Our target is YgiN, a quinol monooxygenase from Flavobacteriaceae. The site lies mostly near the end of its chain, where a helix leads through a loop into a strand.

The target sequence is: MEKVIIAQISVQASKTEAFLKLAKTMVAQSNAEAGCLQYRLLNEVDKETEFLFHEKYVNAEAIEIHNASEHFLDFVKNITPLLAKEPIIEVF

We start from this antibody Fv: VH: EVQLVESGGGLVQPGGSLRLSCAASGFTSNFYELHWVRQAPGKGLEWVAYIYLILKETDYADSVKGRFTISADTSKNTAYLQMNSLRAEDTAVYYCSRPLFVDGNRDALAYWGQGTLVTVSS VL: DIQMTQSPSSLSASVGDRVTITCRASQAIDDKLAWYQQKPGKAPKLLIYAADNLQSGVPSRFSGSGSGTDFTLTISSLQPEDFATYYCQSYDSSYTFGQGTKVEIK

Co-folded model of the target and the binder:
């Protein structure tokens, strides 16, 4: 059963450039996953530090594979010091 | 709103085993750590263990090291505490808890479940 | 391991009193100290983080101060709902709680 993830990300004001560099690589690597149907990064209009990942996967197992991937774990580790607050993540 | 729900407590004999679960709801996030804190009847709080859910990095109090194992199923936003070789002094209410996250830092324990009672008695 | 020593172990005070509870760490922990309130039968509630930051939803009569090894929780005007046990906790490299301070209202 297809799954959608919405991840809301707030970045510290001085750290958006560093975040975007890492996030663009993450987008490319995630879209290369066999179980990932879509992986998009969006920026909220007039809010430079507010981002949203819109992700779609073939099933729940594909999410588990994504969450265990080296590129996801590296991404999490590297962006954590850049975040202003805890991400809001919803699965549909 | 973040909610933490512990389960799996009960009565067990010394030397026995028990597995506690802590399910998080309100947010499905792999970006946070989860702690177990226990409180023996009439006593103070004692930190037990933590796991950083997504990275599965762990640490333990000396009193439980080698006997307790913390783990996580990140797809279910759930942590587990496997308790082996239980002793009478492990009798306590076990709370799961999550820290604040502020400006790249994981901080004090802001979110708490209501606890699950573990009784180790012959 | 870091040891956390709270003082006093218990106290009695009247509504309206200023109450001060202290916590001493066995080694410097910068500002990595939290204060918690716990009422009988309930989970702990975070009051103060990073030594002096008030958690959202906590009344302004609560305040924290200190750094390094010596820390203080102050309740500026004690209220009936403040009857509880209070714990400090280090979260620098280890996660040690103090033994608790029981506050009783006369």
């Amino acid at each position: 059963m297809e799954k959608v993830i919405i991840a809301q990300i707030s970045v510290q004001a001085s750290k958006t450039e560093a975040f975007l560099k890492l996030a663009k690589t993450m987008v490319a690597q995630s879209n290369a996953e066999a179980g990932c149907l879509q992986y998009r990064l969006l920026n909220e209009v007039d809010k430079e530090t507010e981002f949203l990942f819109h992700e779609k996967y073939v099933n729940a197992e594909a999410i588990e594979i994504h969450n265990a991937s080296e590129h996801f774990l590296d991404f999490v580790k590297n962006i954590t010091p850049l975040l202003a607050k805890e991400p809001i993540i919803e699965v549909f | 709103e973040v909610q933490l729900v512990e389960s799996g407590g009960g009565l067990v004999q010394p030397g026995g085993s028990l597995r506690l679960s802590c399910a998080a709801s309100g947010f499905t996030s792999n970006f946070y750590e989860l702690h177990w804190v226990r409180q023996a009847p009439g006593k103070g709080l004692e930190w037990v263990a933590y796991i950083y859910l997504i990275l599965k990095e762990t640490d333990y109090a000396d009193s439980v090291k080698g006997r307790f194992t913390i783990s996580a199923d990140t797809s279910k936003n759930t942590a587990y505490l496997q308790m082996n070789s239980l002793r009478a002094e492990d009798t306590a209410v076990y709370y799961c808890s999550r820290p604040l996250f502020v400006d790249g830092n994981r901080d004090a324990l802001a979110y708490w479940g209501q606890g699950t009672l573990v009784t180790v008695s012959s | 391991d870091i040891q956390m020593t709270q003082s006093p172990s218990s106290l009695s005070a009247s509504v309206g009193d200023r109450v001060t509870i202290t916590c001493r760490a066995s080694q410097a922990i910068d500002d990595k100290l939290a204060w918690y309130q716990q009422k009988p039968g309930k989970a702990p509630k975070l009051l103060i983080y990073a030594a002096d930051n008030l958690q959202s939803g906590v009344p302004s009569r609560f305040s924290g101060s200190g750094s390094g090894t010596d820390f203080t929780l102050t309740i500026s005007s004690l209220q009936p709902e403040d009857f509880a046990t209070y714990y400090c906790q280090s979260y620098d490299s280890s996660y040690t709680f103090g033994q608790g301070t029981k506050v009783e209202i006369k």

All the structures and binding outcomes you will meet are computed predictions, not assay measurements. Numbering runs sequentially along each chain. Of the heavy chain (HC) and light chain (LC), only the HC makes the starting contacts. Its residues carry the HC label, and unlabelled residues are the target's. We compare each variant with the working design, the best so far.

We begin with HC N30H/G104E. HC Asn30, in CDR-H1, grazes Asn67 and Ile89, while HC Gly104, in CDR-H3, hydrogen-bonds to Leu83, backbone to backbone. Against the starting design, this variant likely loses on binding, and heavily. No reliable pose emerges. A charged side chain may fit poorly where glycine approaches so closely.

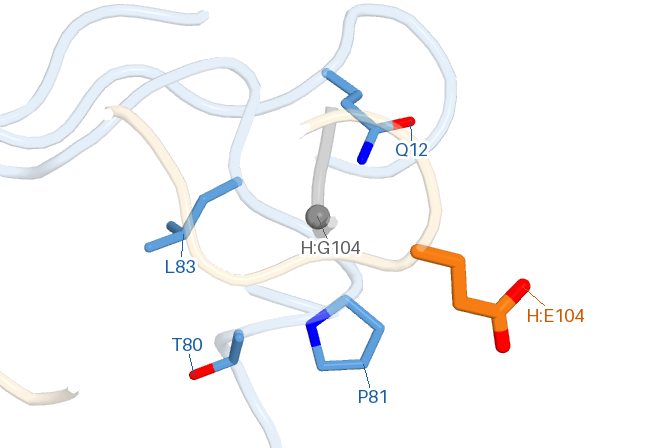
HC G104E, laid onto the earlier pose near Gln12 and Leu83, with the old side chain gray, the new one orange and target residues blue. In every panel, a dashed line is a polar contact in that particular model; the description keeps to bonds found in a majority of the models.

Next is HC L55F/F101I/D103Y. HC Leu55, in CDR-H2, brushes Leu73 and Lys77. In CDR-H3, HC Phe101 lies against Thr80, Leu83, Lys85 and Glu86, and HC Asp103 touches Gln12 and shares a backbone hydrogen bond with Ala84. The predicted verdict is strongly unfavorable. The complex is unresolved, perhaps because isoleucine covers less of the loop.

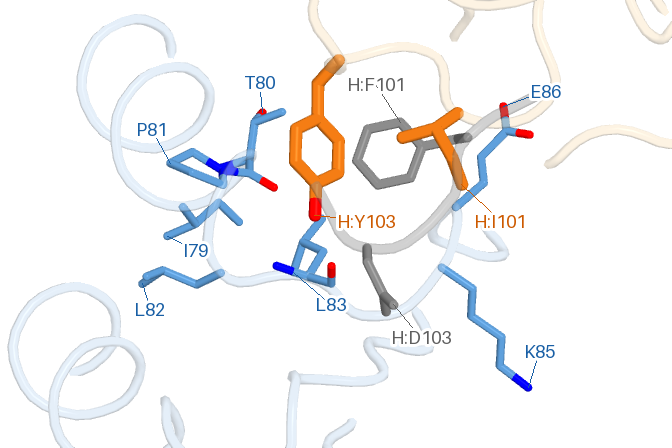
HC D103Y/F101I, laid onto the earlier pose near Thr80, Leu83, Lys85 and Glu86.

HC F27Y/Y32D alters CDR-H1, where HC Phe27 has no lasting contact and HC Tyr32 skims Glu86. This is predicted to render the binder far less potent. Its placement is uncertain; the new aspartate might repel Glu86.

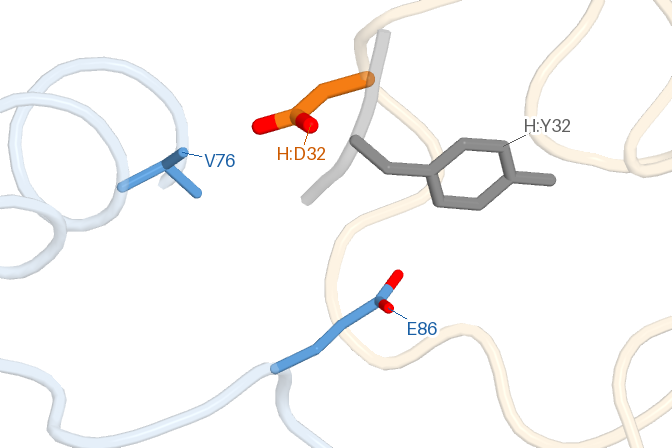
HC Y32D, laid onto the earlier pose near Val76 and Glu86.

Now take HC F31M/I54V/G104H. HC Phe31 rests on Val76, Leu83, Pro87 and Ile89, HC Ile54 on Phe72 and Val76, and HC Gly104 bonds to Leu83. The modelled grip loosens sharply, leaving no dependable pose. Thinner hydrophobic cover and crowding at the glycine are both plausible causes.

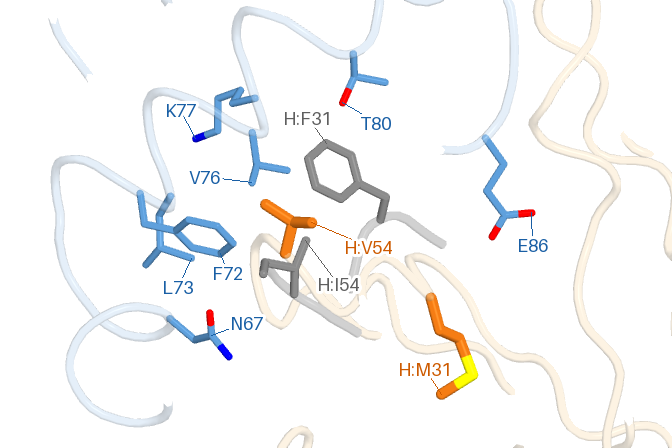
HC F31M/I54V, laid onto the earlier pose near Phe72 and Val76.

HC F27I/F101M replaces the phenylalanine that lacks steady contact and the one spanning Thr80 and the loop. Introducing it raises predicted affinity, and this becomes our working design. HC Ile27 reaches Ile88, while HC Met101 keeps the loop but leaves Thr80. HC Tyr52 now hydrogen-bonds to Thr80 and HC Leu55 meets Lys77, though HC Thr28 loses its bond to the Ile89 backbone. The added packing may outweigh those losses.

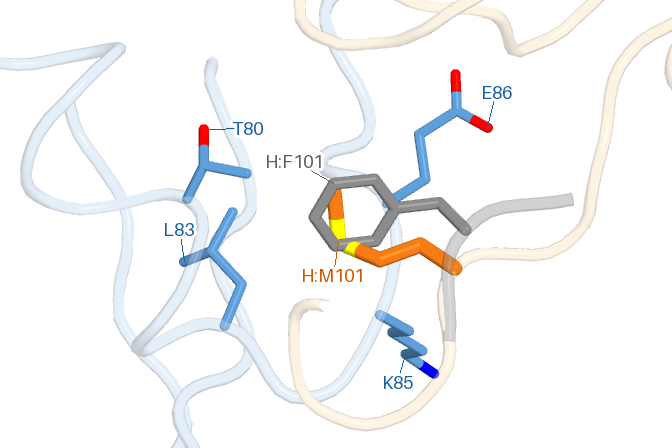
HC F101M beside Thr80, Leu83, Lys85 and Glu86.

Consider HC T28S/D103P. HC Thr28 now only grazes Ile89, and HC Asp103 hydrogen-bonds through its backbone to Gln12 and Ala84. In predicted binding, the variant is much inferior to the working design, with no trustworthy pose. Proline lacks a backbone NH and restricts the chain, which could upset those bonds.

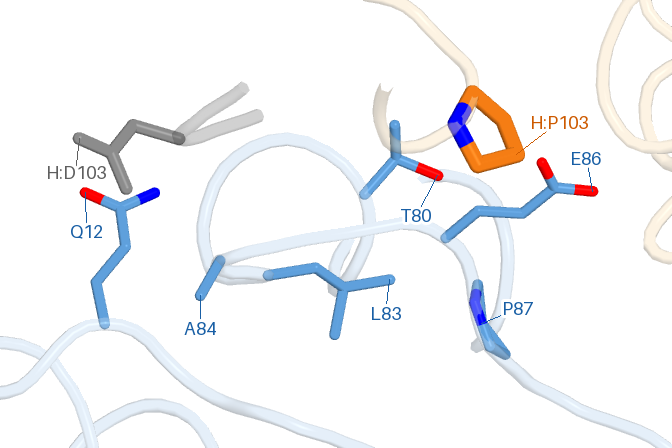
HC D103P, laid onto the earlier pose near Gln12 and Ala84.

HC T28S/F31W pairs the same serine with a change at HC Phe31, which here contacts Phe72, Val76, Pro87 and Ile89. It likely loses on binding by a wide margin. No convincing complex forms, so contacts cannot tell us why.

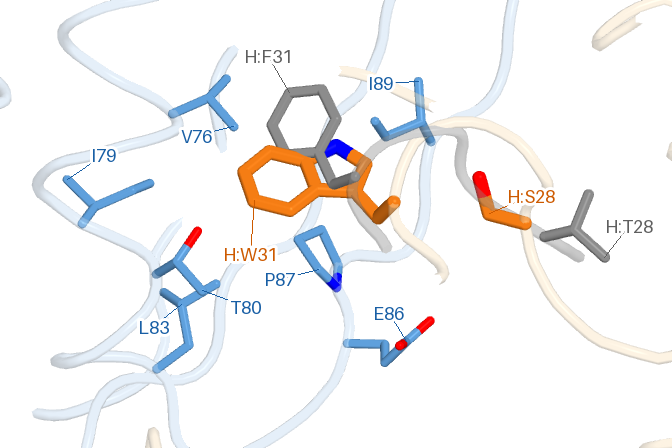
HC F31W/T28S near Val76, Ile79, Pro87 and Ile89.

We turn to CDR-H3 with HC R98K/P99N/M101W. HC Arg98 forms a salt bridge with Glu86, HC Pro99 has no steady partner, and HC Met101 lies on Leu83, Lys85 and Glu86. The computed verdict is strongly favorable, and we carry these changes forward. HC Lys98 keeps the bridge, and HC Asn99 stays out of contact. HC Trp101 extends to Thr80 and hydrogen-bonds to the Leu83 backbone. HC Gly104 switches its bond to Ala84, and HC Asp103 comes off Gln12. Tryptophan, with its broad ring and NH donor, is an appealing explanation, but it is not tested alone.

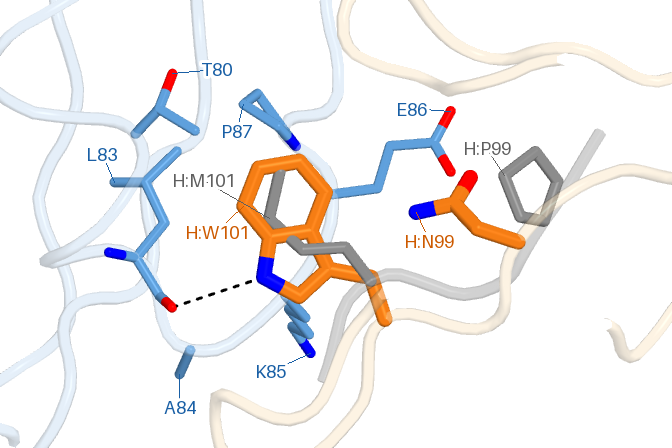
HC M101W/P99N with Thr80, Leu83, Lys85 and Glu86.

On this background we revisit HC T28S/D103P. HC Thr28 now touches Ile88 and bonds to the backbones of Pro87 and Ile89, while HC Asp103 bonds to Ala84. The pair is expected to make the binder far less potent. HC Ser28 loses the Pro87 bond, and HC Pro103 trades the Ala84 bond for contact with Gln12. HC Trp101 loses its Leu83 bond, which HC Gly104 regains, and both HC Trp101 and HC Tyr52 stop packing against Thr80. This suggests a displaced CDR-H3.

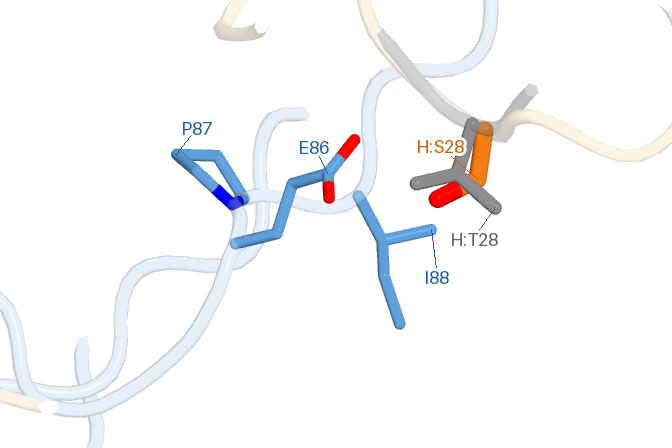
HC T28S beside Glu86, Pro87 and Ile88.

In HC F31W/D103P, the outgoing phenylalanine touches Val76, Pro87 and Ile89, and the aspartate holds Ala84. The predicted grip loosens. HC Trp31 adds Ile79 and Leu83, and HC Pro103 rests on Gln12 and Ala84, but neither it nor HC Gly104 bonds to Ala84. Extra packing apparently cannot repay the lost backbone pairing.

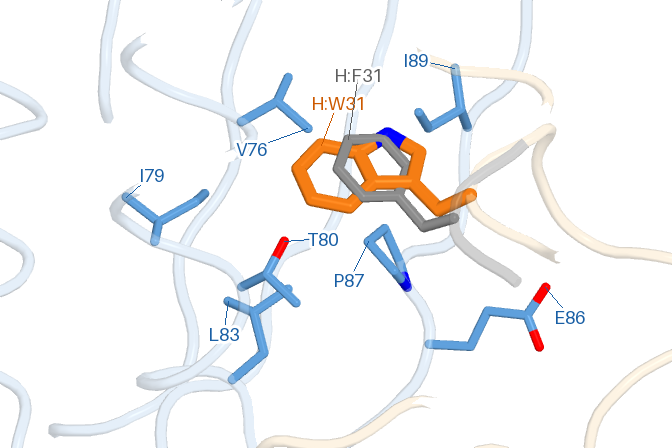
HC F31W among Val76, Ile79, Leu83, Pro87 and Ile89.

Now we apply HC T28S/F31W to the current working design, where the threonine holds Pro87 through Ile89 and the phenylalanine covers Val76, Pro87 and Ile89. Predicted affinity rises, and we keep both changes. HC Ser28 makes only glancing contact, while HC Trp31 exchanges Ile89 for Ile79 and Leu83. The larger ring probably fills this hydrophobic patch better. Since the same pair fares badly before the CDR-H3 changes, its benefit seems to depend on them.

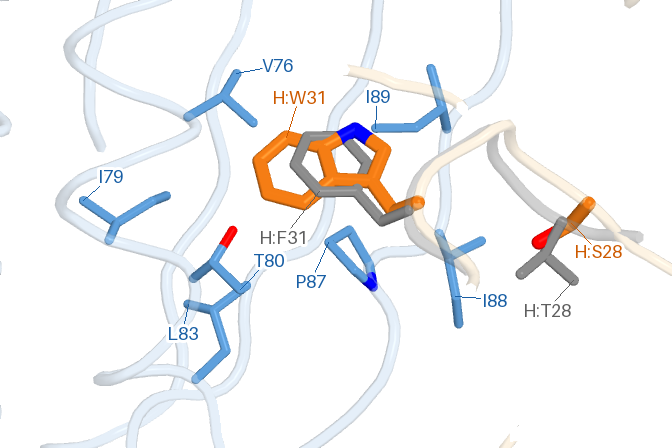
HC F31W/T28S with Val76, Ile79, Leu83, Pro87 and Ile89.

HC S28Y/S29V replaces a serine that skims Pro87 through Ile89 and a neighbor that rests on Ile89. The modelled binding is much inferior, and the pose is unresolved. There may be too little room beside the strand for these larger groups.

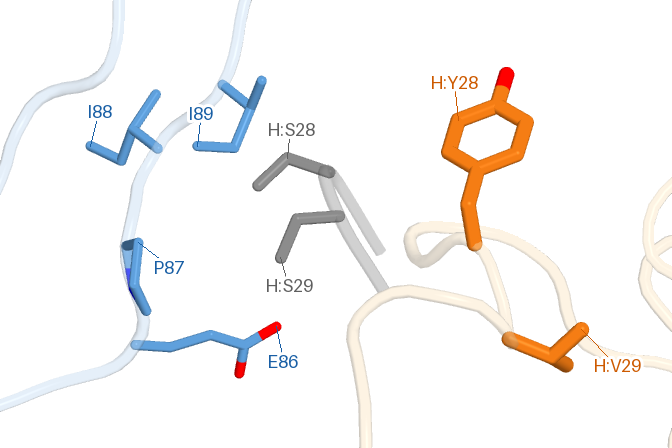
HC S28Y/S29V, laid onto the earlier pose near Pro87, Ile88 and Ile89.

With HC S29N/Y52V, we change the serine on Ile89 and the tyrosine that touches and hydrogen-bonds to Thr80. This variant likely loses on binding. HC Asn29 bonds to Glu86 and the Pro87 backbone, HC Ser28 and HC Trp31 engage Ile89, and HC Glu57 bridges to Lys77. But HC Val52 makes no lasting contact, HC Ile54 leaves Val76, and the bonds from HC Trp101 to Leu83 and HC Gly104 to Ala84 disappear. The gains seem to come at the expense of more valuable contacts.

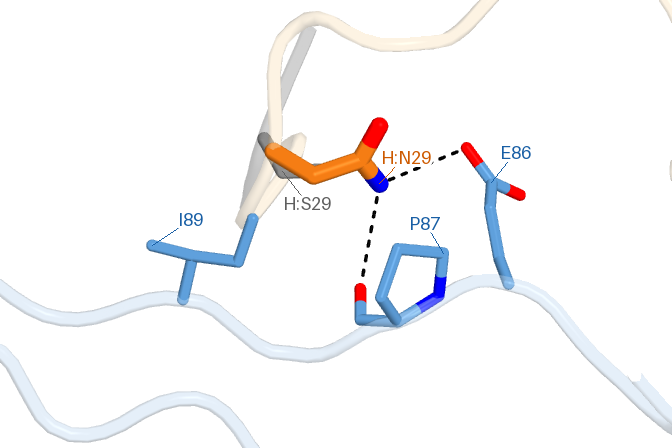
HC S29N beside Glu86, Pro87 and Ile89.

We move to HC W31S/N99D. HC Trp31 lies over Val76, Ile79, Leu83 and Pro87, while HC Asn99 has no steady partner. The predicted verdict is strongly unfavorable, and no reliable pose is found. A small, polar serine probably leaves the hydrophobic patch uncovered, though the added negative charge may also contribute.

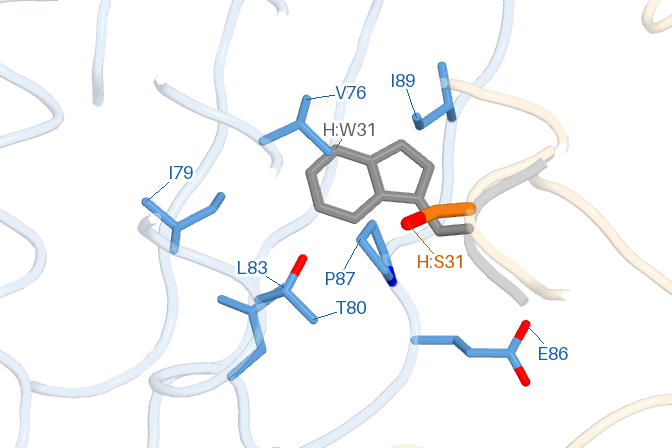
HC W31S, laid onto the earlier pose near Val76, Ile79, Leu83 and Pro87.

HC Y52H/G104A replaces the tyrosine on Thr80 and the glycine bonded to Ala84. This is predicted to render the binder less potent. HC His52 has no steady contact, and HC Ala104 only brushes Gln12, Leu83 and Ala84. CDR-H1 gains bonds to Glu86 and Ile89, but, as in the variant with HC Val52, HC Ile54 leaves Val76 and HC Trp101 loses its Leu83 bond. The shared pattern suggests that the tyrosine helps seat its neighbors.

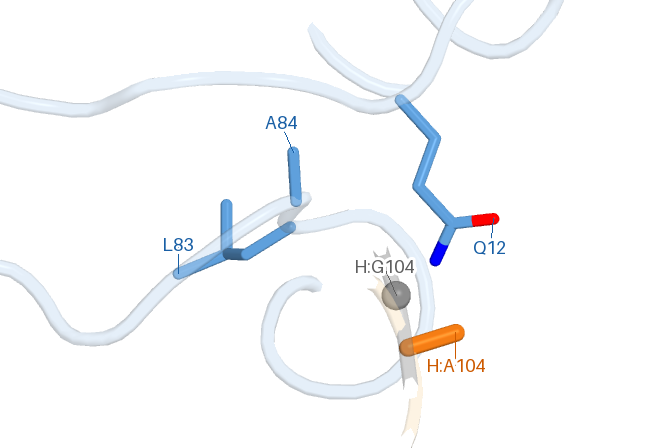
HC G104A near Gln12, Leu83 and Ala84.

In HC W31F/G104S, we change the tryptophan covering Val76, Ile79, Leu83 and Pro87, and the glycine holding Ala84. The computed grip loosens. HC Phe31 regains Ile89 but gives up Ile79 and Leu83, and HC Ser104 merely grazes Gln12. Either the reduced packing or the missing bond could be responsible.

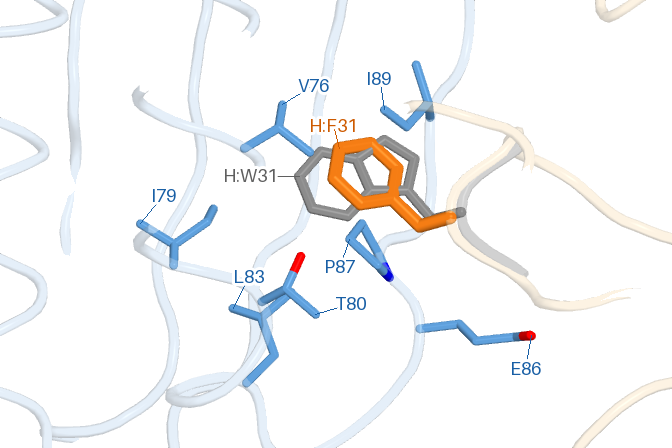
HC W31F among Val76, Ile79, Leu83, Pro87 and Ile89.

The best design overall carries HC F27I/T28S/F31W/R98K/P99N/F101W, with the LC unchanged. It is predicted to bind far better than the start, through a confidently modelled interface.

Its sequence is: VH: EVQLVESGGGLVQPGGSLRLSCAASGISSNWYELHWVRQAPGKGLEWVAYIYLILKETDYADSVKGRFTISADTSKNTAYLQMNSLRAEDTAVYYCSKNLWVDGNRDALAYWGQGTLVTVSS VL: DIQMTQSPSSLSASVGDRVTITCRASQAIDDKLAWYQQKPGKAPKLLIYAADNLQSGVPSRFSGSGSGTDFTLTISSLQPEDFATYYCQSYDSSYTFGQGTKVEIK

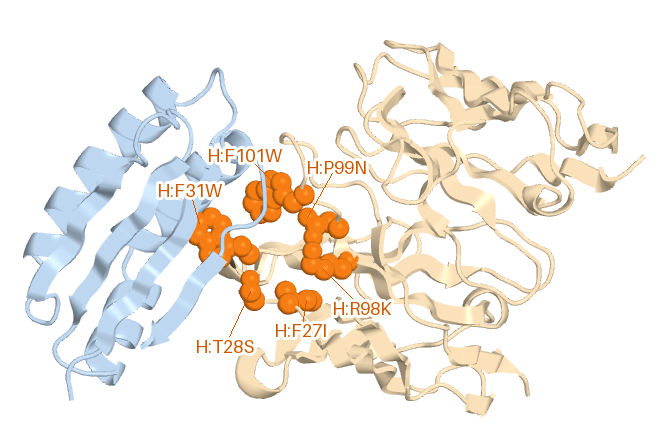
The final complex, with the target pale blue, the binder pale orange and changed side chains as orange spheres.

So what does this target want? The predictions favor large aromatics at the center: HC Trp101 across Thr80 and the loop, bonding to the Leu83 backbone, and, once that CDR-H3 is in place, HC Trp31 over Val76, Ile79, Leu83 and Pro87. Along the helix, they favor aliphatic HC Ile54 and HC Leu55, with HC Tyr52 reaching Thr80. Glu86 is matched by a positive charge at HC 98, and Ala84 by the backbones of HC Asp103 and HC Gly104.

They disfavor a small polar residue at HC 31, proline at HC 103, side chains at HC 104, shorter replacements for HC Tyr52, and bulk at HC 28 and 29. Because the changes always come in groups, each preference remains an inference.